# An antibody Fv against Immunity protein 50

The target is Immunity protein 50 of a polymorphic toxin system from the Rhizobium/Agrobacterium group, possibly a single domain of it: MVIDNFDDLPLAKCWEYRFVEELVVKRISPVGFLDIKMVLTKQVPASSERITVHFDQCVEFRPDRMFILSGLDLQIEPKRSAFFEEVRFRIFDRENDAFEFLCGGFIFEIANVP

The starting binder is an antibody Fv: VH: EVKLEESGGGLVQPGGSMKLSCVASGFTFSEKNMNWVRQSPEKGLEWVAEIKSKFNDYGTHYAESVKGRFTISRDDSKSSVYLQMNNLRPEDTGIYYCTRKQFLESYYWGQGTLVTVSA VL: DIVLTQSPASLAVSLGQRATISCRASESVKHDIFQFFNWFQQKPGQPPKLLIYSGAYLSSGVPARFSGSGSGTDFSLNIHPMEEDDIAMYFCQQLYSDPKTFGGGTKLEIK

Predicted structure:
Amino acid sequence: MVIDNFDDLPLAKCWEYRFVEELVVKRISPVGFLDIKMVLTKQVPASSERITVHFDQCVEFRPDRMFILSGLDLQIEPKRSAFFEEVRFRIFDRENDAFEFLCGGFIFEIANVP
Amino acid sequence: EVKLEESGGGLVQPGGSMKLSCVASGFTFSEKNMNWVRQSPEKGLEWVAEIKSKFNDYGTHYAESVKGRFTISRDDSKSSVYLQMNNLRPEDTGIYYCTRKQFLESYYWGQGTLVTVSA
Amino acid sequence: DIVLTQSPASLAVSLGQRATISCRASESVKHDIFQFFNWFQQKPGQPPKLLIYSGAYLSSGVPARFSGSGSGTDFSLNIHPMEEDDIAMYFCQQLYSDPKTFGGGTKLEIK
Repeated sequence: MVIDNFDDLPLAKCWEYRFVEELVVKRISPVGFLDIKMVLTKQVPASSERITVHFDQCVEFRPDRMFILSGLDLQIEPKRSAFFEEVRFRIFDRENDAFEFLCGGFIFEIANVP
Repeated sequence: EVKLEESGGGLVQPGGSMKLSCVASGFTFSEKNMNWVRQSPEKGLEWVAEIKSKFNDYGTHYAESVKGRFTISRDDSKSSVYLQMNNLRPEDTGIYYCTRKQFLESYYWGQGTLVTVSA
Repeated sequence: DIVLTQSPASLAVSLGQRATISCRASESVKHDIFQFFNWFQQKPGQPPKLLIYSGAYLSSGVPARFSGSGSGTDFSLNIHPMEEDDIAMYFCQQLYSDPKTFGGGTKLEIK
């Protein structure tokens, strides 16, 4: 199941997936735009229940120490930027302020492997 | 390939009206902000107007020199942006370019259409 | 409004030599790590063409003899070695705040 818009975001049930199994930050342009991938699980050590989210056209990535490992409350909110006209969302951890960034879009991939 | 094609320029008397068109291709038009920039020997390159994409509710912005006289609009179904110019003045004379930018890494210009405002 | 002051207004450079064009912004055009600043080339009868984006990066298809440098308020465009194909007008642009503004241009010629 793929969720790529704000109105369908609750279908991801991302509040159930609090633990980061994998974080990938990839530079996609000379100026420093990023793609960010997170693989989230319900518990540690990881179970088969997990979701993957991809954030594209990311800017202003601000991680705070290793707090990303403390369990998180992933939030995605609509956000307009005075500087980046294609930015549409603000992404942050409400629980521990483990990170904050802006992005152009997101895609949740919910793998229920048979 | 991104392409922008302006049309509708020509000769007009002061106080007259003219409508410029720009047809776009090679990108998802409805998701991009569009701009008009003009160029004259006296003033060089001068931003004129912007219309935002659907993601910013099609908001419009104008240079002070044209506010109240010019109207920017778009038709996403035709991949087109328009500039309605009313009460034209000699200082509006120039080449009008349709432009599009994306983030910091691309900026595209059309070929331009000449507007001459002369008695 | 952010005023961009280009210098010189006109420059003549011998073939094979270095051309340097400067642009000064009346206030910083930097946000975070990003420079909201472009260089354009315009040949007679043609629209402007993007040369350098974000102060330093070559646009696709632009020869390596072009380079951009600077940060904040002070930016430079360098051409080395100068070739006949480089005879053109050059404009800087800021995208930091509205209204978006351009420099007055620099006419580059062969000496």

The site consists mostly of target loops. S29–F33, V59, F83 and F84 form a largely nonpolar patch facing VL and CDR-H3, while R80, E85 and strand residue R88 present charges to VH. Numbering is sequential along each chain, and residues without a VH or VL label belong to the target.

All structures and outcomes here are computed predictions, not measurements. Each mutant is built on and compared with the reference, the best design up to that point.

## Contacts around the nonpolar patch

If VH N33K/E105I and VL D32M/Y57L were introduced, binding would probably be severely compromised. In the reference, VH N33 hydrogen-bonds to target E85, VH E105 lies against F33, and VL Y57 covers P30 and V31 while hydrogen-bonding to the P30 backbone. The mutant cannot be placed reliably, so the cause is unresolved.

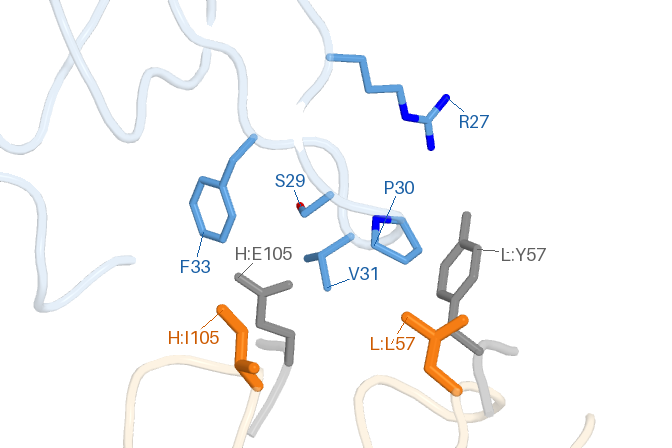
VL Y57L and VH E105I near target S29, P30, V31 and F33, with old side chains gray, new ones orange and target residues blue. The close-ups each come from a single predicted structure, whose polar contacts are dashed; the text goes by what most predictions agree on, which may be fewer bonds.

VL F34D/Y57N is expected to lower affinity. VL F34 normally nestles among target V31, G32, F33, V59 and F84. No dependable structure emerges, but replacing two rings with small polar groups plausibly sacrifices hydrophobic contact, and burying aspartate would be costly.

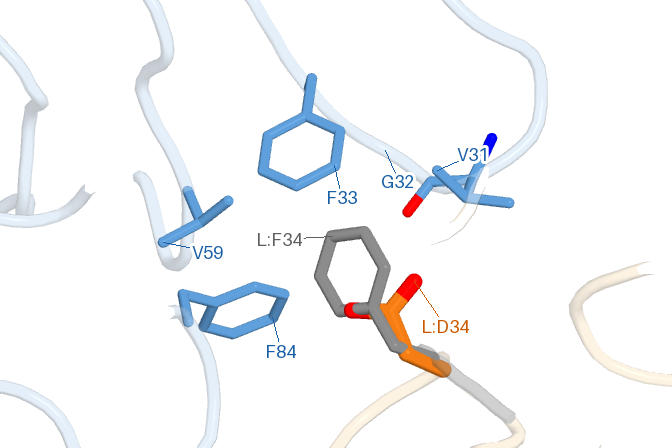
VL F34D beside target V31, G32, F33, V59 and F84.

When VH F55Y/L104M and VL H31F/S54E are introduced, predicted binding is greatly weakened. Phenylalanine cannot reproduce the hydrogen bond from VL H31 to target E60, and VL S54E puts a charge where serine meets nonpolar V31. Either could contribute, although the binding mode is too uncertain to tell.

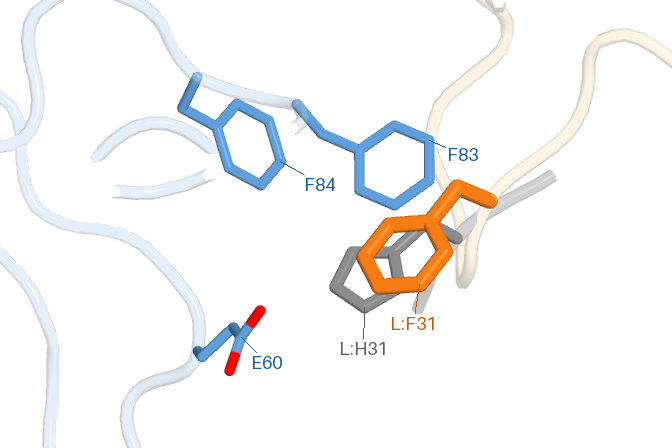
VL H31F beside target E60, F83 and F84.

## The heavy chain at target R80, E85 and E86

Relative to the reference, VH K32R/K101P/L104Q makes the predicted interaction stronger, and this mutant becomes the reference. The salt bridge to target E85 passes from VH K101 to VH R32, and VH E50 no longer sits close to that like charge. VH Q104 trades leucine's contact with target F33 for contact and a backbone hydrogen bond with E86. A better electrostatic setting for E85 may explain the gain, but the substitutions are not separated.

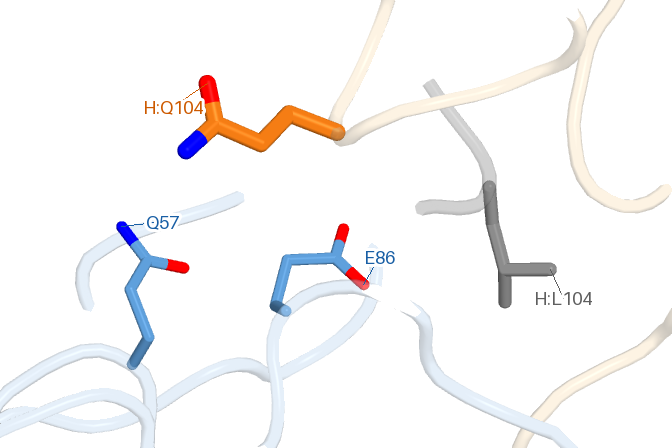
VH L104Q near target Q57 and E86, with the old binder overlaid on the new pose.

VH N33K/N56Y seems to help binding in the model and is also carried forward. VH K33 meets target E85 much as asparagine did. VH Y56 exchanges a hydrogen bond to R80 for packing against it and a bond to the S81 backbone, while VH F55 gains contact with K79 and R80. Aromatic rings suit the long, charged side chains of arginine and lysine, which may account for the improvement.

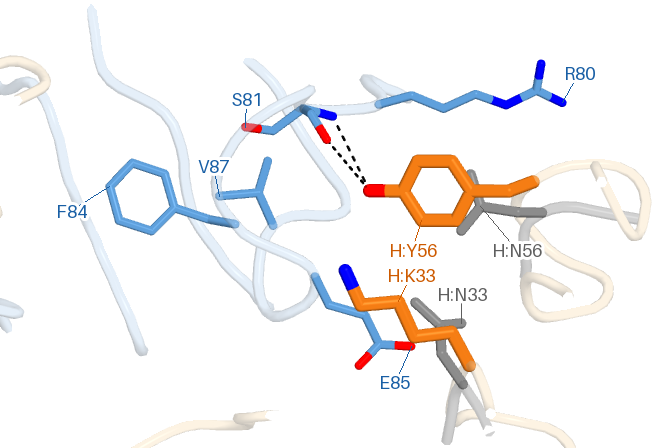
VH N56Y and N33K near target R80, S81, F84 and E85.

## CDR-L2 and the position of CDR-H3

If VH K33L and VL K30L/Y57V were introduced, binding would probably be about unchanged, so the reference stays. VH L33 retains the backbone hydrogen bond to target E85. VL V57 touches P30 but loses tyrosine's hydrogen bond and its contact with V31. VH F103 shifts from E86 toward V31, F33 and F84, perhaps compensating, and VH Q104 releases E86.

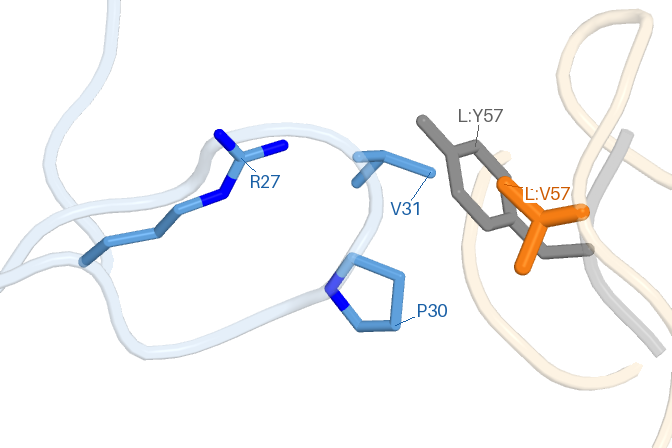
VL Y57V near target R27, P30 and V31.

VH K33L with VL Y57V/D98S is expected to leave affinity intact and is not retained. VL V57 again reaches only target P30, VH F103 moves onto V31 and F33, and VH Q102 replaces VH Q104 in bonding to E86. VL position 98, like VL position 30 in the preceding mutant, makes no stable contact before or after substitution.

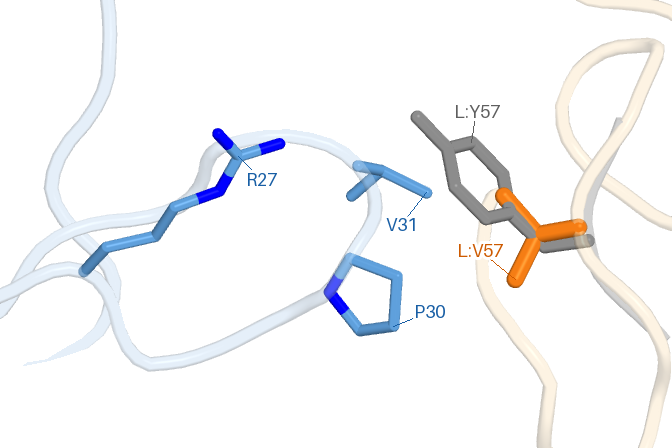
VL Y57V beside target P30 and V31, with R27 also drawn.

## Aromatic residues and their neighbors in both chains

When VH Y56F/Q104M and VL Y96F are introduced, modelled binding is much weaker. VH F56 still lies against target R80 but lacks the hydroxyl that bonds to the S81 backbone. VH M104 keeps its E86 contacts and adds Q57, and VL F96 remains on F83. The lost hydrogen bond is the most visible explanation, though it is not tested alone.

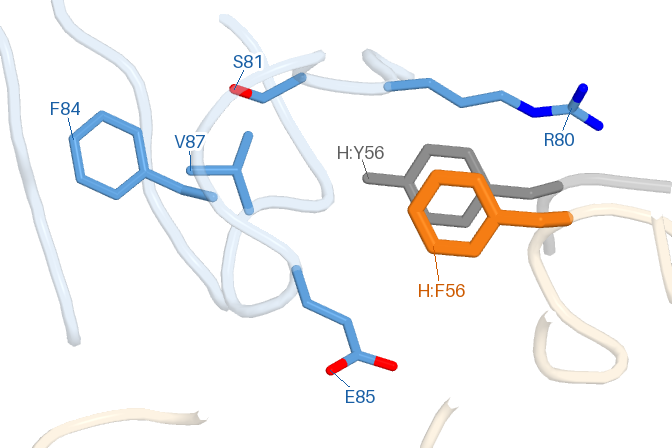
VH Y56F near target R80, S81 and F84.

Relative to the reference, VH F55P with VL F34I makes the predicted interaction far weaker. VH P55 preserves a backbone hydrogen bond to target R80 but gives up the packing against K79, R80 and R88. VL I34 keeps V31 and F84 while losing G32, F33 and V59. Both replacements are nonpolar, suggesting that the size and shape of a ring matter at one or both positions.

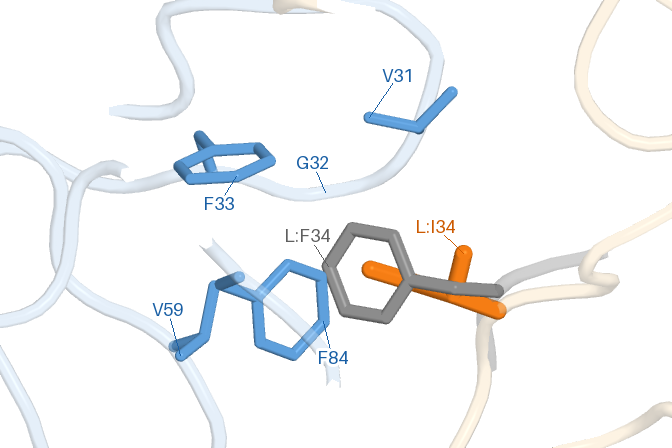
VL F34I beside target V31, G32, F33, V59 and F84.

VH E31P/Y56H/D57N/F103W seems to hurt predicted binding. VH H56 and VH N57 only graze target R80, so the tyrosine contacts and the aspartate salt bridge disappear. VH W103 hydrogen-bonds to E86, but VH Q104 leaves it. A looser hold on R80 is a plausible cause.

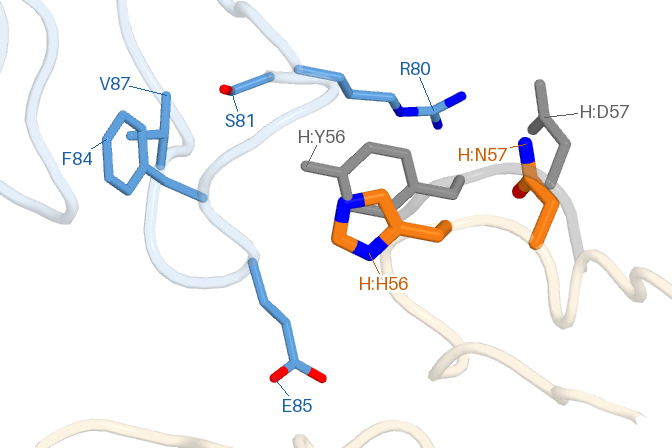
VH Y56H and D57N near target R80, S81 and E85.

If VH K33N/Q104L were introduced, binding would probably be compromised. These reversions preserve the local contacts with target E85 and E86, and VH L104 adds F33 and Q57. VH E31 also gains a salt bridge to R88. However, VH F55 loses its packing against K79 and R80, which may outweigh these additions.

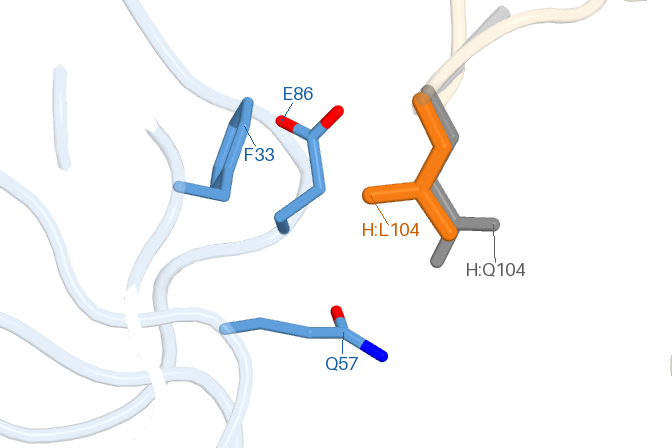
VH Q104L near target F33, Q57 and E86.

VH Y56S with VL D32L/Y57S is expected to lower affinity sharply. Serine is probably too short to replace VH Y56 against target R80 and S81, or VL Y57 over P30 and V31. No trustworthy complex is obtained to check this.

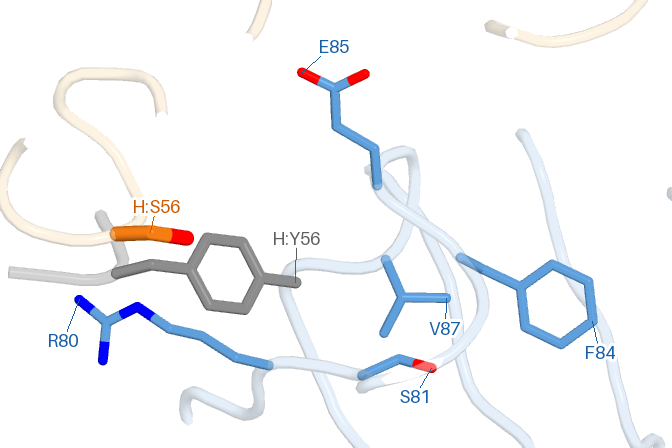
VH Y56S near target R80, S81 and F84.

When VH F55E and VL I33T/F36W/Y53T are introduced, predicted binding is greatly weakened. The substitutions remove the rings that meet target K79, R80 and R88 (VH F55) and V31 (VL Y53), and enlarge the one against F83 and F84 (VL F36). The mutant's placement is uncertain, but offering glutamate to the basic cluster evidently does not rescue it.

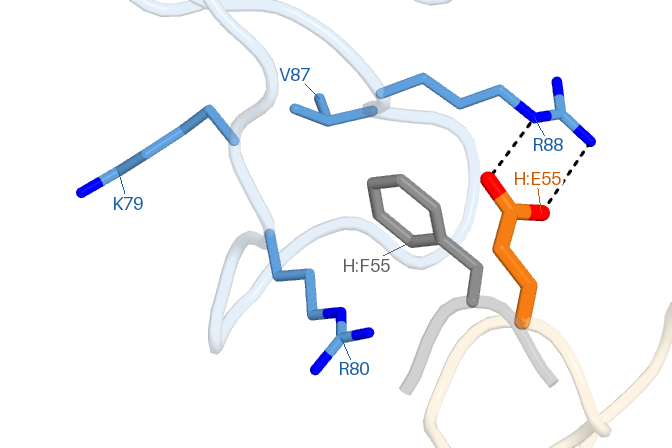
VH F55E near target K79, R80 and R88.

## CDR-H3 and the target S29–F33 loop

Relative to the reference, VH K33N/Y56N/F103G/Q104L makes the modelled interaction weaker. VH N56 scarcely reaches target R80, VH F55 loses packing against K79 and R80, and VH G103 offers only a backbone hydrogen bond to E86. VH E105 gains contacts with S29, V31 and F33, apparently too little to offset the lost aromatic surface.

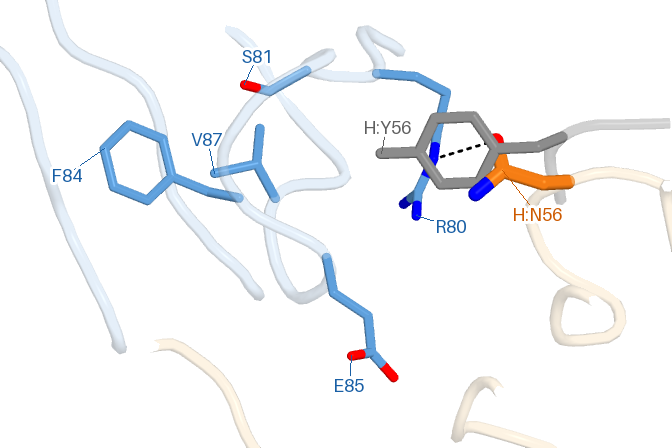
VH Y56N near target R80, S81 and E85.

VH K33L with VL K30L/Y57I/D98S seems to help predicted binding and becomes the reference. VL I57 lacks tyrosine's hydrogen bond but contacts both target P30 and V31, whereas valine reached only P30. As in the valine mutants, VH F103 moves onto V31 and F33, and VH Q102 bonds to E86 as it did in one of them. Isoleucine's extra reach is a reasonable explanation, although pairing VL K30L with VL D98S is also new.

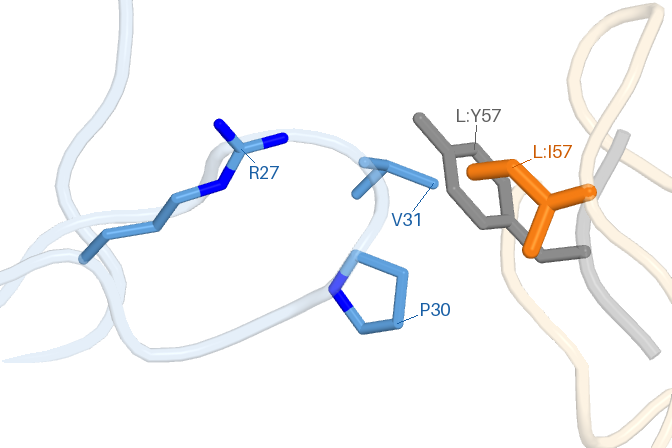
VL Y57I near target R27, P30 and V31.

## The complete interface

The best design overall carries VH K32R/N33L/N56Y/K101P/L104Q and VL K30L/Y57I/D98S: VH: EVKLEESGGGLVQPGGSMKLSCVASGFTFSERLMNWVRQSPEKGLEWVAEIKSKFYDYGTHYAESVKGRFTISRDDSKSSVYLQMNNLRPEDTGIYYCTRPQFQESYYWGQGTLVTVSA VL: DIVLTQSPASLAVSLGQRATISCRASESVLHDIFQFFNWFQQKPGQPPKLLIYSGAILSSGVPARFSGSGSGTDFSLNIHPMEEDDIAMYFCQQLYSSPKTFGGGTKLEIK

It is predicted to bind far better than the starting Fv, with moderate confidence in the modelled interface.

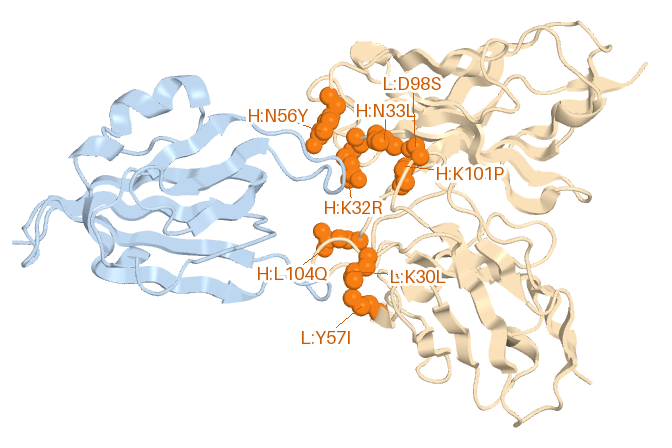
The final complex, with the target pale blue, the binder pale orange and side chains that differ from the start shown as orange spheres.

Because every mutant combines substitutions, preferences at single positions are inferences. On the nonpolar patch, the predictions favor phenylalanines at VL 34, VL 36 and VH 103, supported by VL Y53 on target V31 and VL Y96 on F83. VL 57 suits a hydrophobic side chain long enough to cover P30 and V31, and VL H31 supplies a hydrogen bond to E60.

Around target R80, they favor VH F55 for packing, VH Y56 for both its ring and its hydroxyl, and VH D57 for a salt bridge. The acidic pair suits a cation and hydrogen-bond donors, with VH R32 at E85 and VH Q102 and Q104 at E86. VH 33 bonds through its backbone and accepts varied side chains.

The predictions argue against shrinking VH F55, VH Y56 or VL F34, placing charges against the nonpolar patch, and giving up the contacts with target R80 and S81 for new ones elsewhere.